The target is an HTH merR-type domain-containing protein.

Target sequence: MSTPIDDDTPVYVISVAAQLSGLHPQTLRAYDRMGLVSPVRVGTRNRRYSMRDMMTLREIQRLSRDEGVNLAGIRHILDLRRETEALRQEVRRLRDLADQLSNELEAARSVAALLARRVRGNAAAGGVRDASAHEDGRPRPR

Starting binder: SNEAEGEEIFARFAEKYSEGDPDAALELFFEQSRRWARRVSAEEFLRFADKVLRGIAGLPEDERLSVIAILRILYGEIRERDA

Computed backbone of the complex, before any changes:
């Protein structure tokens, strides 16, 4: 069933985000000040965390606890992941565009090939008749 | 009863909200609803959620979305429990 909330919708107040993540609100505020996780303020004066912010908080805890990465290193990892995702999205966009242009080019080649056969066929049949004029009753595309 | 306890949880949310601190109201609502959700069936929770959604219809959109998000988290926890 469709819902108005996606992973990027800012919904969780800091106290709820703290309870869900197991972090103290002071830690969440520090992460915001560092630019590590920066919740959106929308229509209110208070921070609201999204589900994507919660996923980032969970990843920070994994990197710190399980891999022993300090917060500066974690920030660099998260920045690089954001950049990588942005580049992946751009690659997908460019691939879609290239596919669209390839389809348009193939369609144009098919029309050109058809027109070239008609020219060769008319010449081979001694066709100085206006048979092509009847087919040219259609508007010529520009 | 579970139904009466759920109604009281929402009543406390509404009272706290009317005091002008929506963040505190949402915090209280989450804490009380989470403890209650652990003790109730999925059907009982969905009936509670329906009443809450009707009761918040007049709130600003961002507050409504915050309540909805809490309900979804709690329902997700019930579904995991029942899986």
């Amino acid at each position: 069933m469709s819902t108005p909330i996606d992973d990027d919708t800012p919904v969780y107040v800091i106290s709820v985000a703290a309870q869900l993540s197991g972090l103290h609100p002071q830690t969440l505020r520090a992460y915001d000040r560092m630019g590590l996780v920066s919740p959106v303020r929308v229509g209110t004066r208070n921070r609201r965390y999204s589900m994507r912010d919660m996923m980032t908080l969970r990843e920070i805890q994994r990197l710190s606890r399980d891999e022993g990465v300090n917060l500066a290193g974690i920030r660099h990892i998260l920045d690089l992941r954001r950049e990588t995702e942005a580049l992946r999205q751009e690659v997908r966009r460019l691939r879609d565009l290239a596919d669209q242009l390839s389809n348009e080019l193939e369609a144009a080649r098919s029309v050109a090939a058809l027109l070239a056969r008609r020219v060769r066929g008319n010449a081979a049949a001694g066709g100085v008749r206006d048979a092509s004029a009847h087919e040219d009753g259609r508007p010529r595309p520009r | 009863s579970n139904e009466a306890e759920g109604e009281e949880i929402f009543a406390r949310f509404a009272e706290k909200y009317s005091e002008g601190d929506p963040d505190a109201a949402l915090e209280l609502f989450f804490e009380q609803s989470r403890r209650w959700a652990r003790r109730v069936s999925a059907e009982e929770f969905l009936r509670f959620a329906d009443k809450v959604l009707r009761g918040i219809a007049g709130l600003p959109e961002d507050e409504r979305l915050s309540v909805i998000a809490i309900l979804r988290i709690l329902y997700g926890e019930i579904r995991e429990r029942d899986a």

Every structure and outcome here is computed; nothing has been measured.

## Candidate 1

Q: Would you keep or drop the binder replacements L26F, R34K and I73K?

A: Drop them; predicted binding suffers badly. The starting binder remains the template, meaning the best design so far. Its Leu26 rests on target Val13 and its Ile73 on target Tyr12, while its Arg34 only grazes target Gln19 and Leu20. The candidate has no reliable binding pose. Extra bulk at 26 or a charge at 73 could spoil the hydrophobic fit, but their effects cannot be separated.

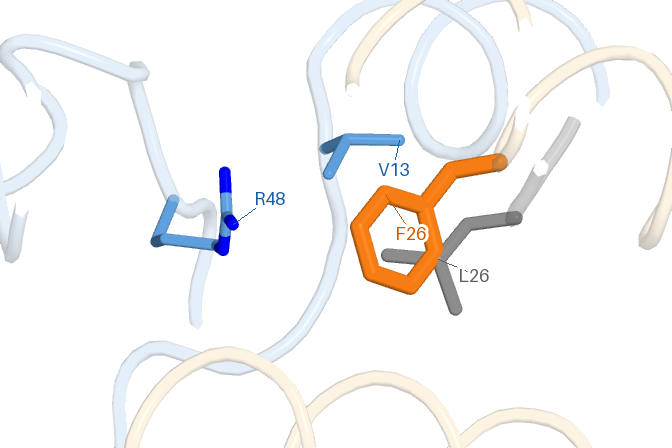
L26F beside target Val13 and Arg48, with the old side chain gray, the new one orange and target residues blue. Each close-up shows one of several predicted models, with close polar atoms joined by dashes; the text follows the consensus of the predictions, so the two can differ.

## Candidate 2

Q: How is predicted binding affected by E27D, F30S and D62P?

A: Very negatively, and no convincing complex emerges. In the template, Phe30 covers target Val16, Gln19 and Leu20, Glu27 meets target Ser15, and Asp62 skims the target loop around Val42. Serine is too small and polar to stand in for the ring, a likely cause, though the other replacements may contribute.

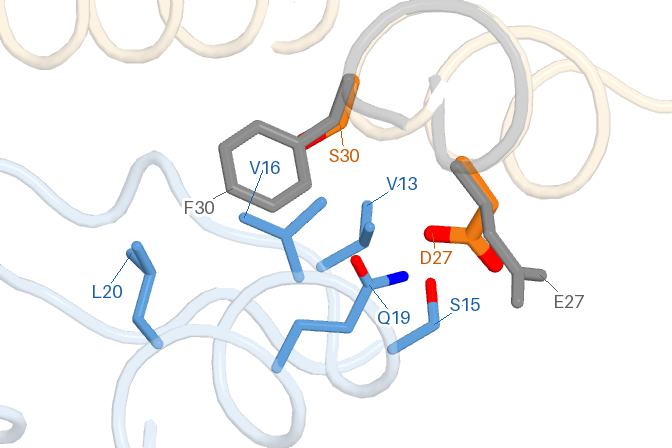
F30S and E27D, laid onto the template's pose, near target Ser15, Val16, Gln19 and Leu20.

## Candidate 3

Q: The candidate with F30M, D62N and R72H is predicted to bind about as well as the template. True or false?

A: False; it is expected to bind far worse, and its placement is uncertain. Methionine keeps binder position 30 hydrophobic but offers the target helix no flat ring. Asparagine removes a peripheral charge at 62, and histidine shortens the side chain that lies along target Thr3 and Ile5. Any of these could matter.

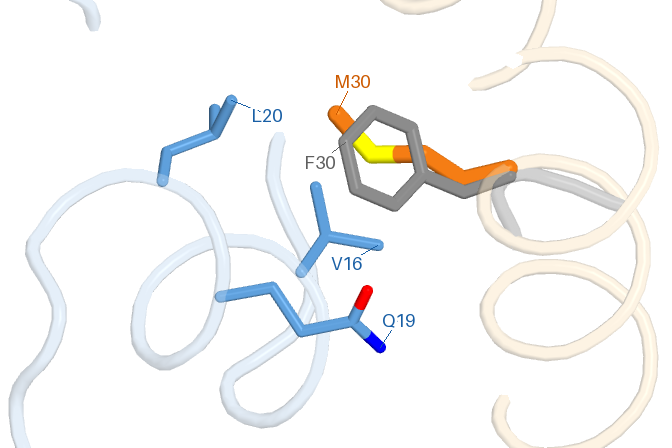
F30M, overlaid on the template's pose, with target Val16, Gln19 and Leu20.

## Candidate 4

Q: Any predicted binding penalty from S66I?

A: Yes, a large one. Binder Ser66 hydrogen-bonds to the backbone of target Val11 and to target Arg48, whereas the isoleucine version finds no dependable pose. Isoleucine has no hydroxyl and takes more room, so this spot probably needs a small polar side chain.

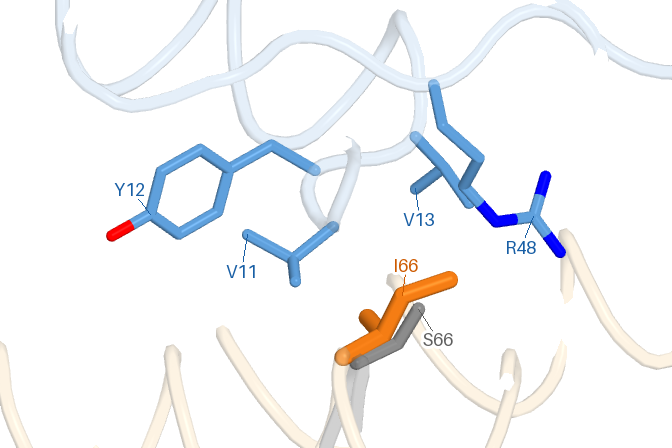
S66I, placed in the template's pose, among target Val11, Tyr12, Val13 and Arg48.

## Candidate 5

Q: Would you keep or drop L26K, L65S and I70L?

A: Drop them; modelled binding falls sharply, with no trustworthy arrangement of the chains. The template's Leu26 and Leu65 sit against target Val13 and Ile5, respectively, and its Ile70 just brushes target Val16. Lysine and serine plausibly suit those nonpolar partners poorly, although neither is tested alone.

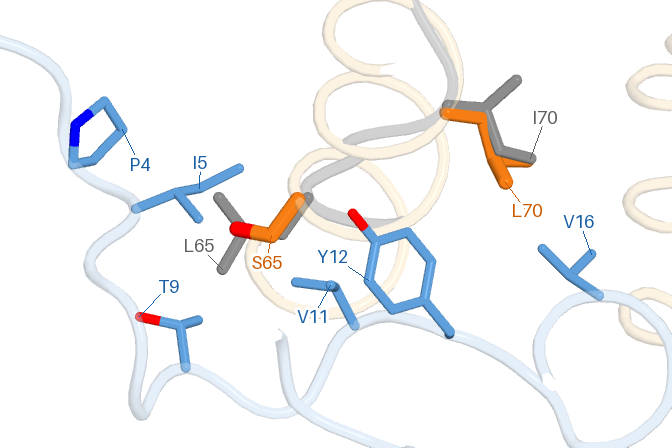
L65S and I70L, laid onto the template's pose, near target Ile5, Val11, Tyr12 and Val16.

## Candidate 6

Q: How do F30W, I68L and A69L affect computed binding?

A: Negatively, by a wide margin, and the new contacts cannot be read reliably. In the template, Ile68 touches target Ile5, and Ala69 nestles against target Val11 and Tyr12. All the replacements are hydrophobic, so shape is the likelier trouble: larger side chains at 30 and 69 may hold the surfaces apart.

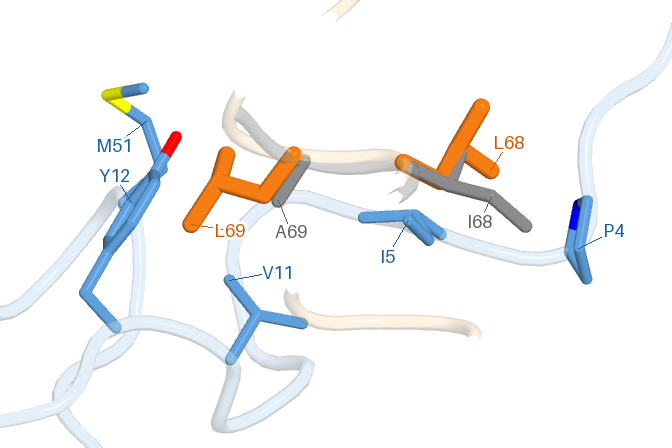
A69L and I68L, overlaid on the template's pose, with target Ile5, Val11 and Tyr12.

## Candidate 7

Q: D23G leaves predicted binding about equal to the template's. True or false?

A: False; the prediction is much worse. Binder Asp23 forms a hydrogen bond with target Asn46 and a salt bridge with target Arg48. Glycine has no side chain for either and may also loosen the binder's second helix, which could explain why the candidate has no settled pose.

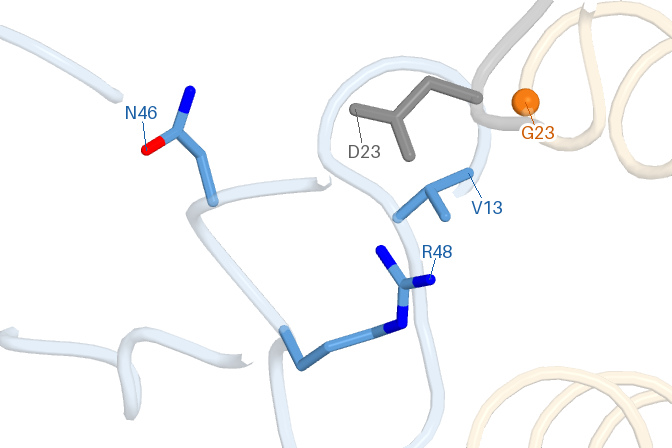
D23G beside target Val13, Asn46 and Arg48.

## Candidate 8

Q: Any penalty to modelled binding from R72Q?

A: None; it is a bonus, and this candidate becomes the template. Binder Arg72 lies against target Thr3 and Ile5, while Gln72 only skims the target from Ser2 to Ile5. The side chain is now shorter and neutral, but its lighter contact does not explain the gain.

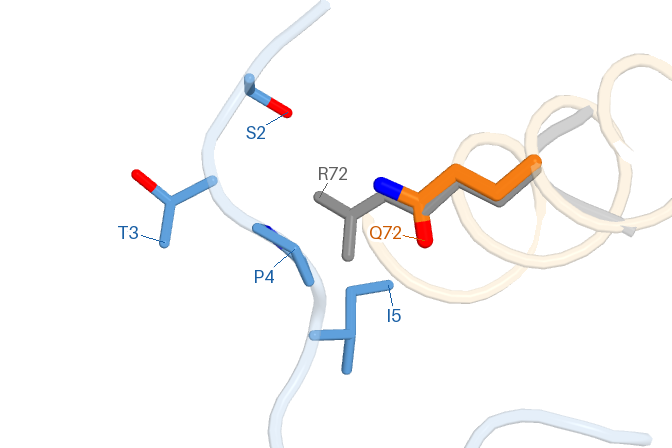
R72Q alongside target Ser2, Thr3, Pro4 and Ile5.

## Candidate 9

Q: Would you keep or drop L65V?

A: Drop it; predicted binding suffers greatly. Binder Leu65 reaches target Ile5, but the shorter valine meets target Val11 instead. Binder Ile73 also loses a contact it has in the template with target Leu20. Being hydrophobic is apparently not enough at 65, where leucine's reach seems to matter.

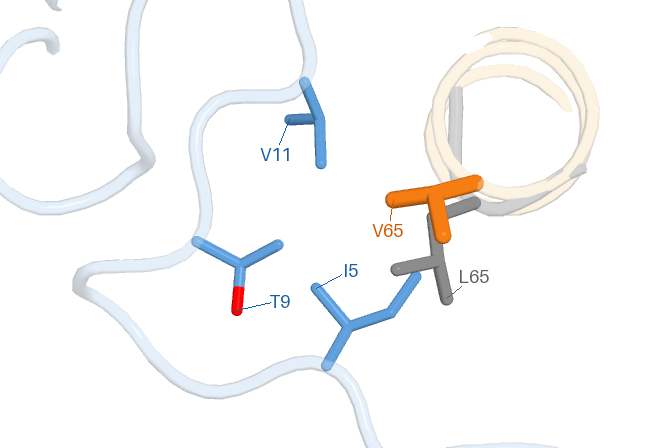
L65V with target Ile5, Thr9 and Val11.

## Candidate 10

Q: How is expected binding affected by E31D and L53E?

A: Very positively, and both enter the template. Binder residue 31 keeps its hydrogen bond to target Gln19. Binder Leu53, on the third helix, has no lasting target contact, but Glu53 hydrogen-bonds to target Ser2. Binder Gln72 also gains a hydrogen bond to the backbone of target Thr3, while binder Ile73 leaves target Leu20. Polar anchoring of the target's N-terminal stretch is a plausible reason, though neither replacement is isolated.

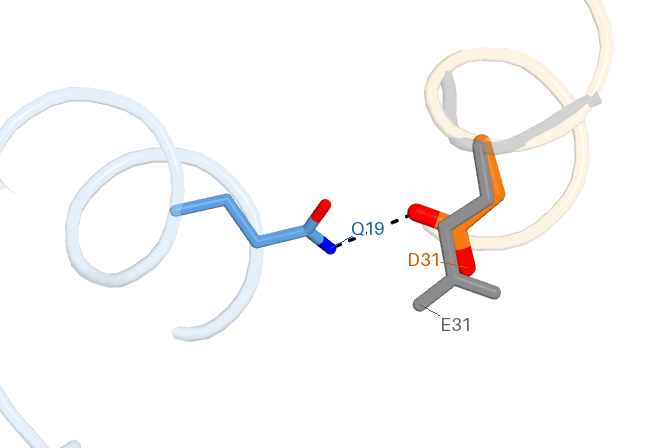
E31D next to target Gln19.

## Candidate 11

Q: With E27V, L65E and L71F, computed binding roughly matches the template's. True or false?

A: False; it is far worse, and no credible pose results. Valine removes the polar group near target Ser15, glutamate puts a charge where leucine meets target Ile5, and phenylalanine enlarges a binder position that has no regular target partner. The charge at 65 is a reasonable suspect, but not the only one.

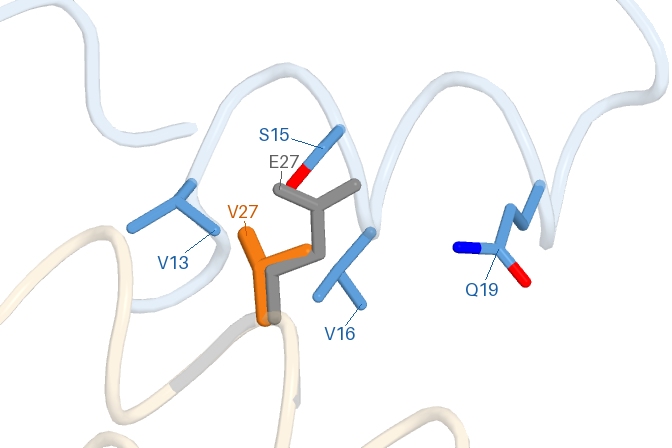
E27V, placed in the template's pose, near target Val13, Ser15, Val16 and Gln19.

## Candidate 12

Q: Any predicted binding penalty from E27A, F30M and L71K?

A: Yes, a heavy one, and the complex becomes uncertain. Alanine trims the side chain facing target Ser15, and methionine again removes the ring over target Val16, Gln19 and Leu20. Binder Leu71 does not consistently touch the target, so any harm from lysine there may act through the binder's own fold.

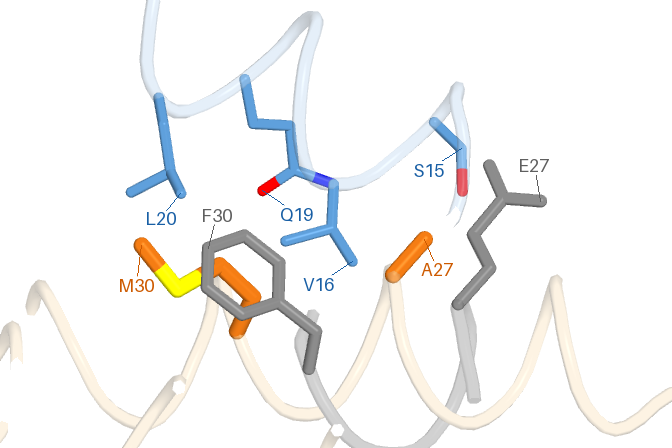
F30M and E27A with target Ser15, Val16, Gln19 and Leu20.

## Candidate 13

Q: Would you keep or drop Q72V?

A: Drop it; expected binding suffers severely. In the current template, Gln72 hydrogen-bonds to the backbone of target Thr3 and leans on target Ile5. Valine's short, branched side chain cannot make that bond and is less at home in a helix, which may be why no firm pose appears.

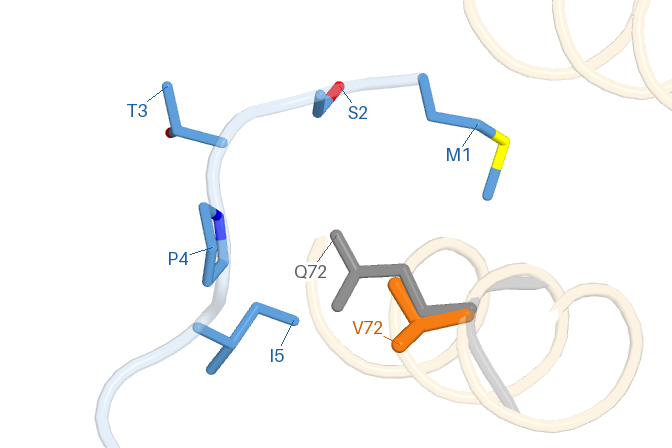
Q72V, laid onto the template's pose, along target Met1 to Ile5.

## Candidate 14

Q: How do F30H, L65V and I68M affect modelled binding?

A: Very negatively, leaving the binder's placement in doubt. Histidine offers target Val16 and Leu20 a smaller, more polar ring, while the other replacements reshape the surface that holds target Ile5. L65V is already costly alone in an earlier template, so this says little about F30H or I68M individually.

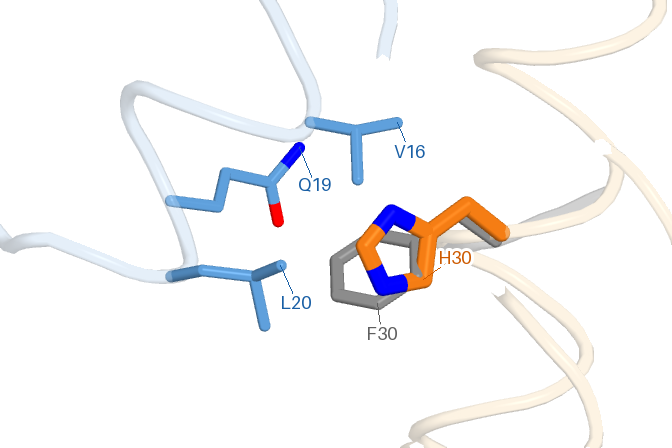
F30H, overlaid on the template's pose, with target Val16, Gln19 and Leu20.

## Candidate 15

Q: The candidate with E27T, D31E and I73A is predicted to bind about as well as the template. True or false?

A: False; it is predicted to bind better and becomes the template. Binder Thr27 keeps the contact with target Ser15 and adds a hydrogen bond, as suits neighbouring hydroxyls. The binder's restored Glu31 still hydrogen-bonds to target Gln19 and now rests against it too. Binder Ala73 touches target Leu20, where Ile73 meets target Tyr12 and Met51.

Elsewhere, binder Ala49 settles against target Met1, binder Glu53 hydrogen-bonds to that residue's backbone, and binder Ile68 reaches target Thr3. The chains may be seating more closely, but the credit belongs to the replacements as a set.

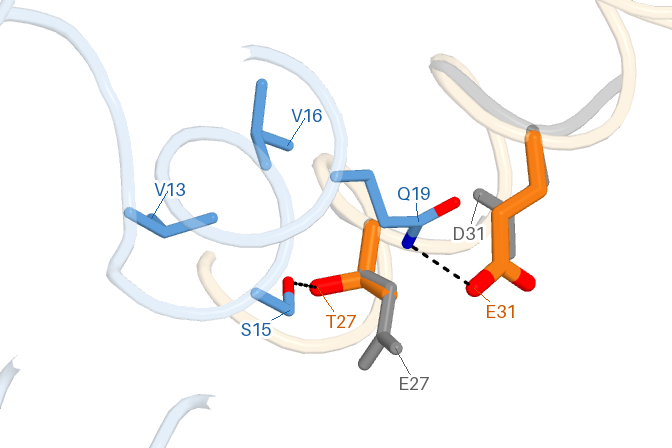
E27T and D31E near target Val13, Ser15, Val16 and Gln19.

## Candidate 16

Q: Any computed binding penalty from D23I?

A: Yes, a steep one, so the template stands. Its Asp23 touches target Val13, hydrogen-bonds to target Asn46 and pairs with target Arg48; with isoleucine, no reliable complex is predicted. Tiny glycine and bulky isoleucine both fare badly here, suggesting that the carboxylate is what counts.

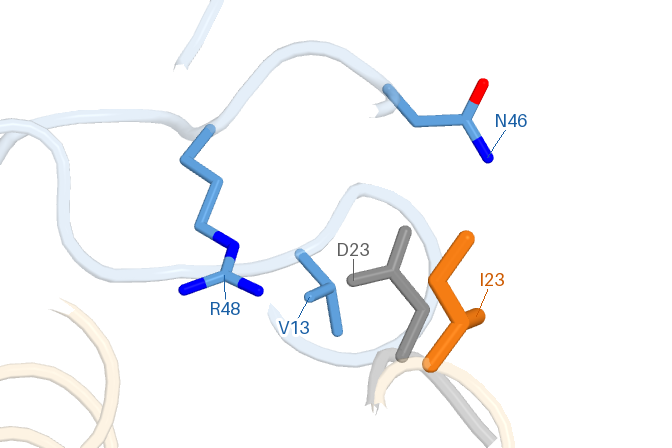
D23I, placed in the template's pose, beside target Val13, Asn46 and Arg48.

## What the predictions favor

The best design is candidate 15, which carries E27T, L53E, R72Q and I73A relative to the start and is predicted to bind far better.

Final binder: SNEAEGEEIFARFAEKYSEGDPDAALTLFFEQSRRWARRVSAEEFLRFADKVERGIAGLPEDERLSVIAILQALYGEIRERDA

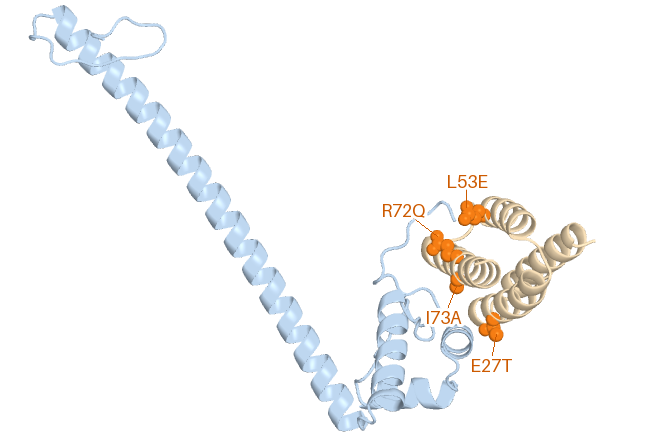
The whole final complex, with the target pale blue, the binder pale orange and side chains that differ from the start as orange spheres.

On the binder's second helix, the predictions favor Asp23 facing target Asn46 and Arg48, Leu26 against target Val13, and Phe30 over target Val16, Gln19 and Leu20. Every candidate lacking Phe30 fares far worse, though each carries other replacements too. Hydrogen-bonding side chains at 27 and 31 suit target Ser15 and Gln19.

On the fourth helix, they favor Leu65 and Ile68 against target Ile5, the small polar Ser66 at the backbone of target Val11, and compact alanines at 69 and 73, although the alanines are judged only in combinations. Binder Asp62 and Glu63 form salt bridges with target Arg45, and Glu63 with target Arg48 as well. The target's N-terminal backbone is met by long polar side chains, the binder's Glu53 and Gln72.

The clearest things to avoid are removing the carboxylate at 23, shortening Leu65, putting hydrophobic bulk at 66 and trading Gln72 for a short, branched nonpolar residue. With less certainty, the predictions also discourage replacing Phe30 or setting charges against the target's hydrophobic side chains.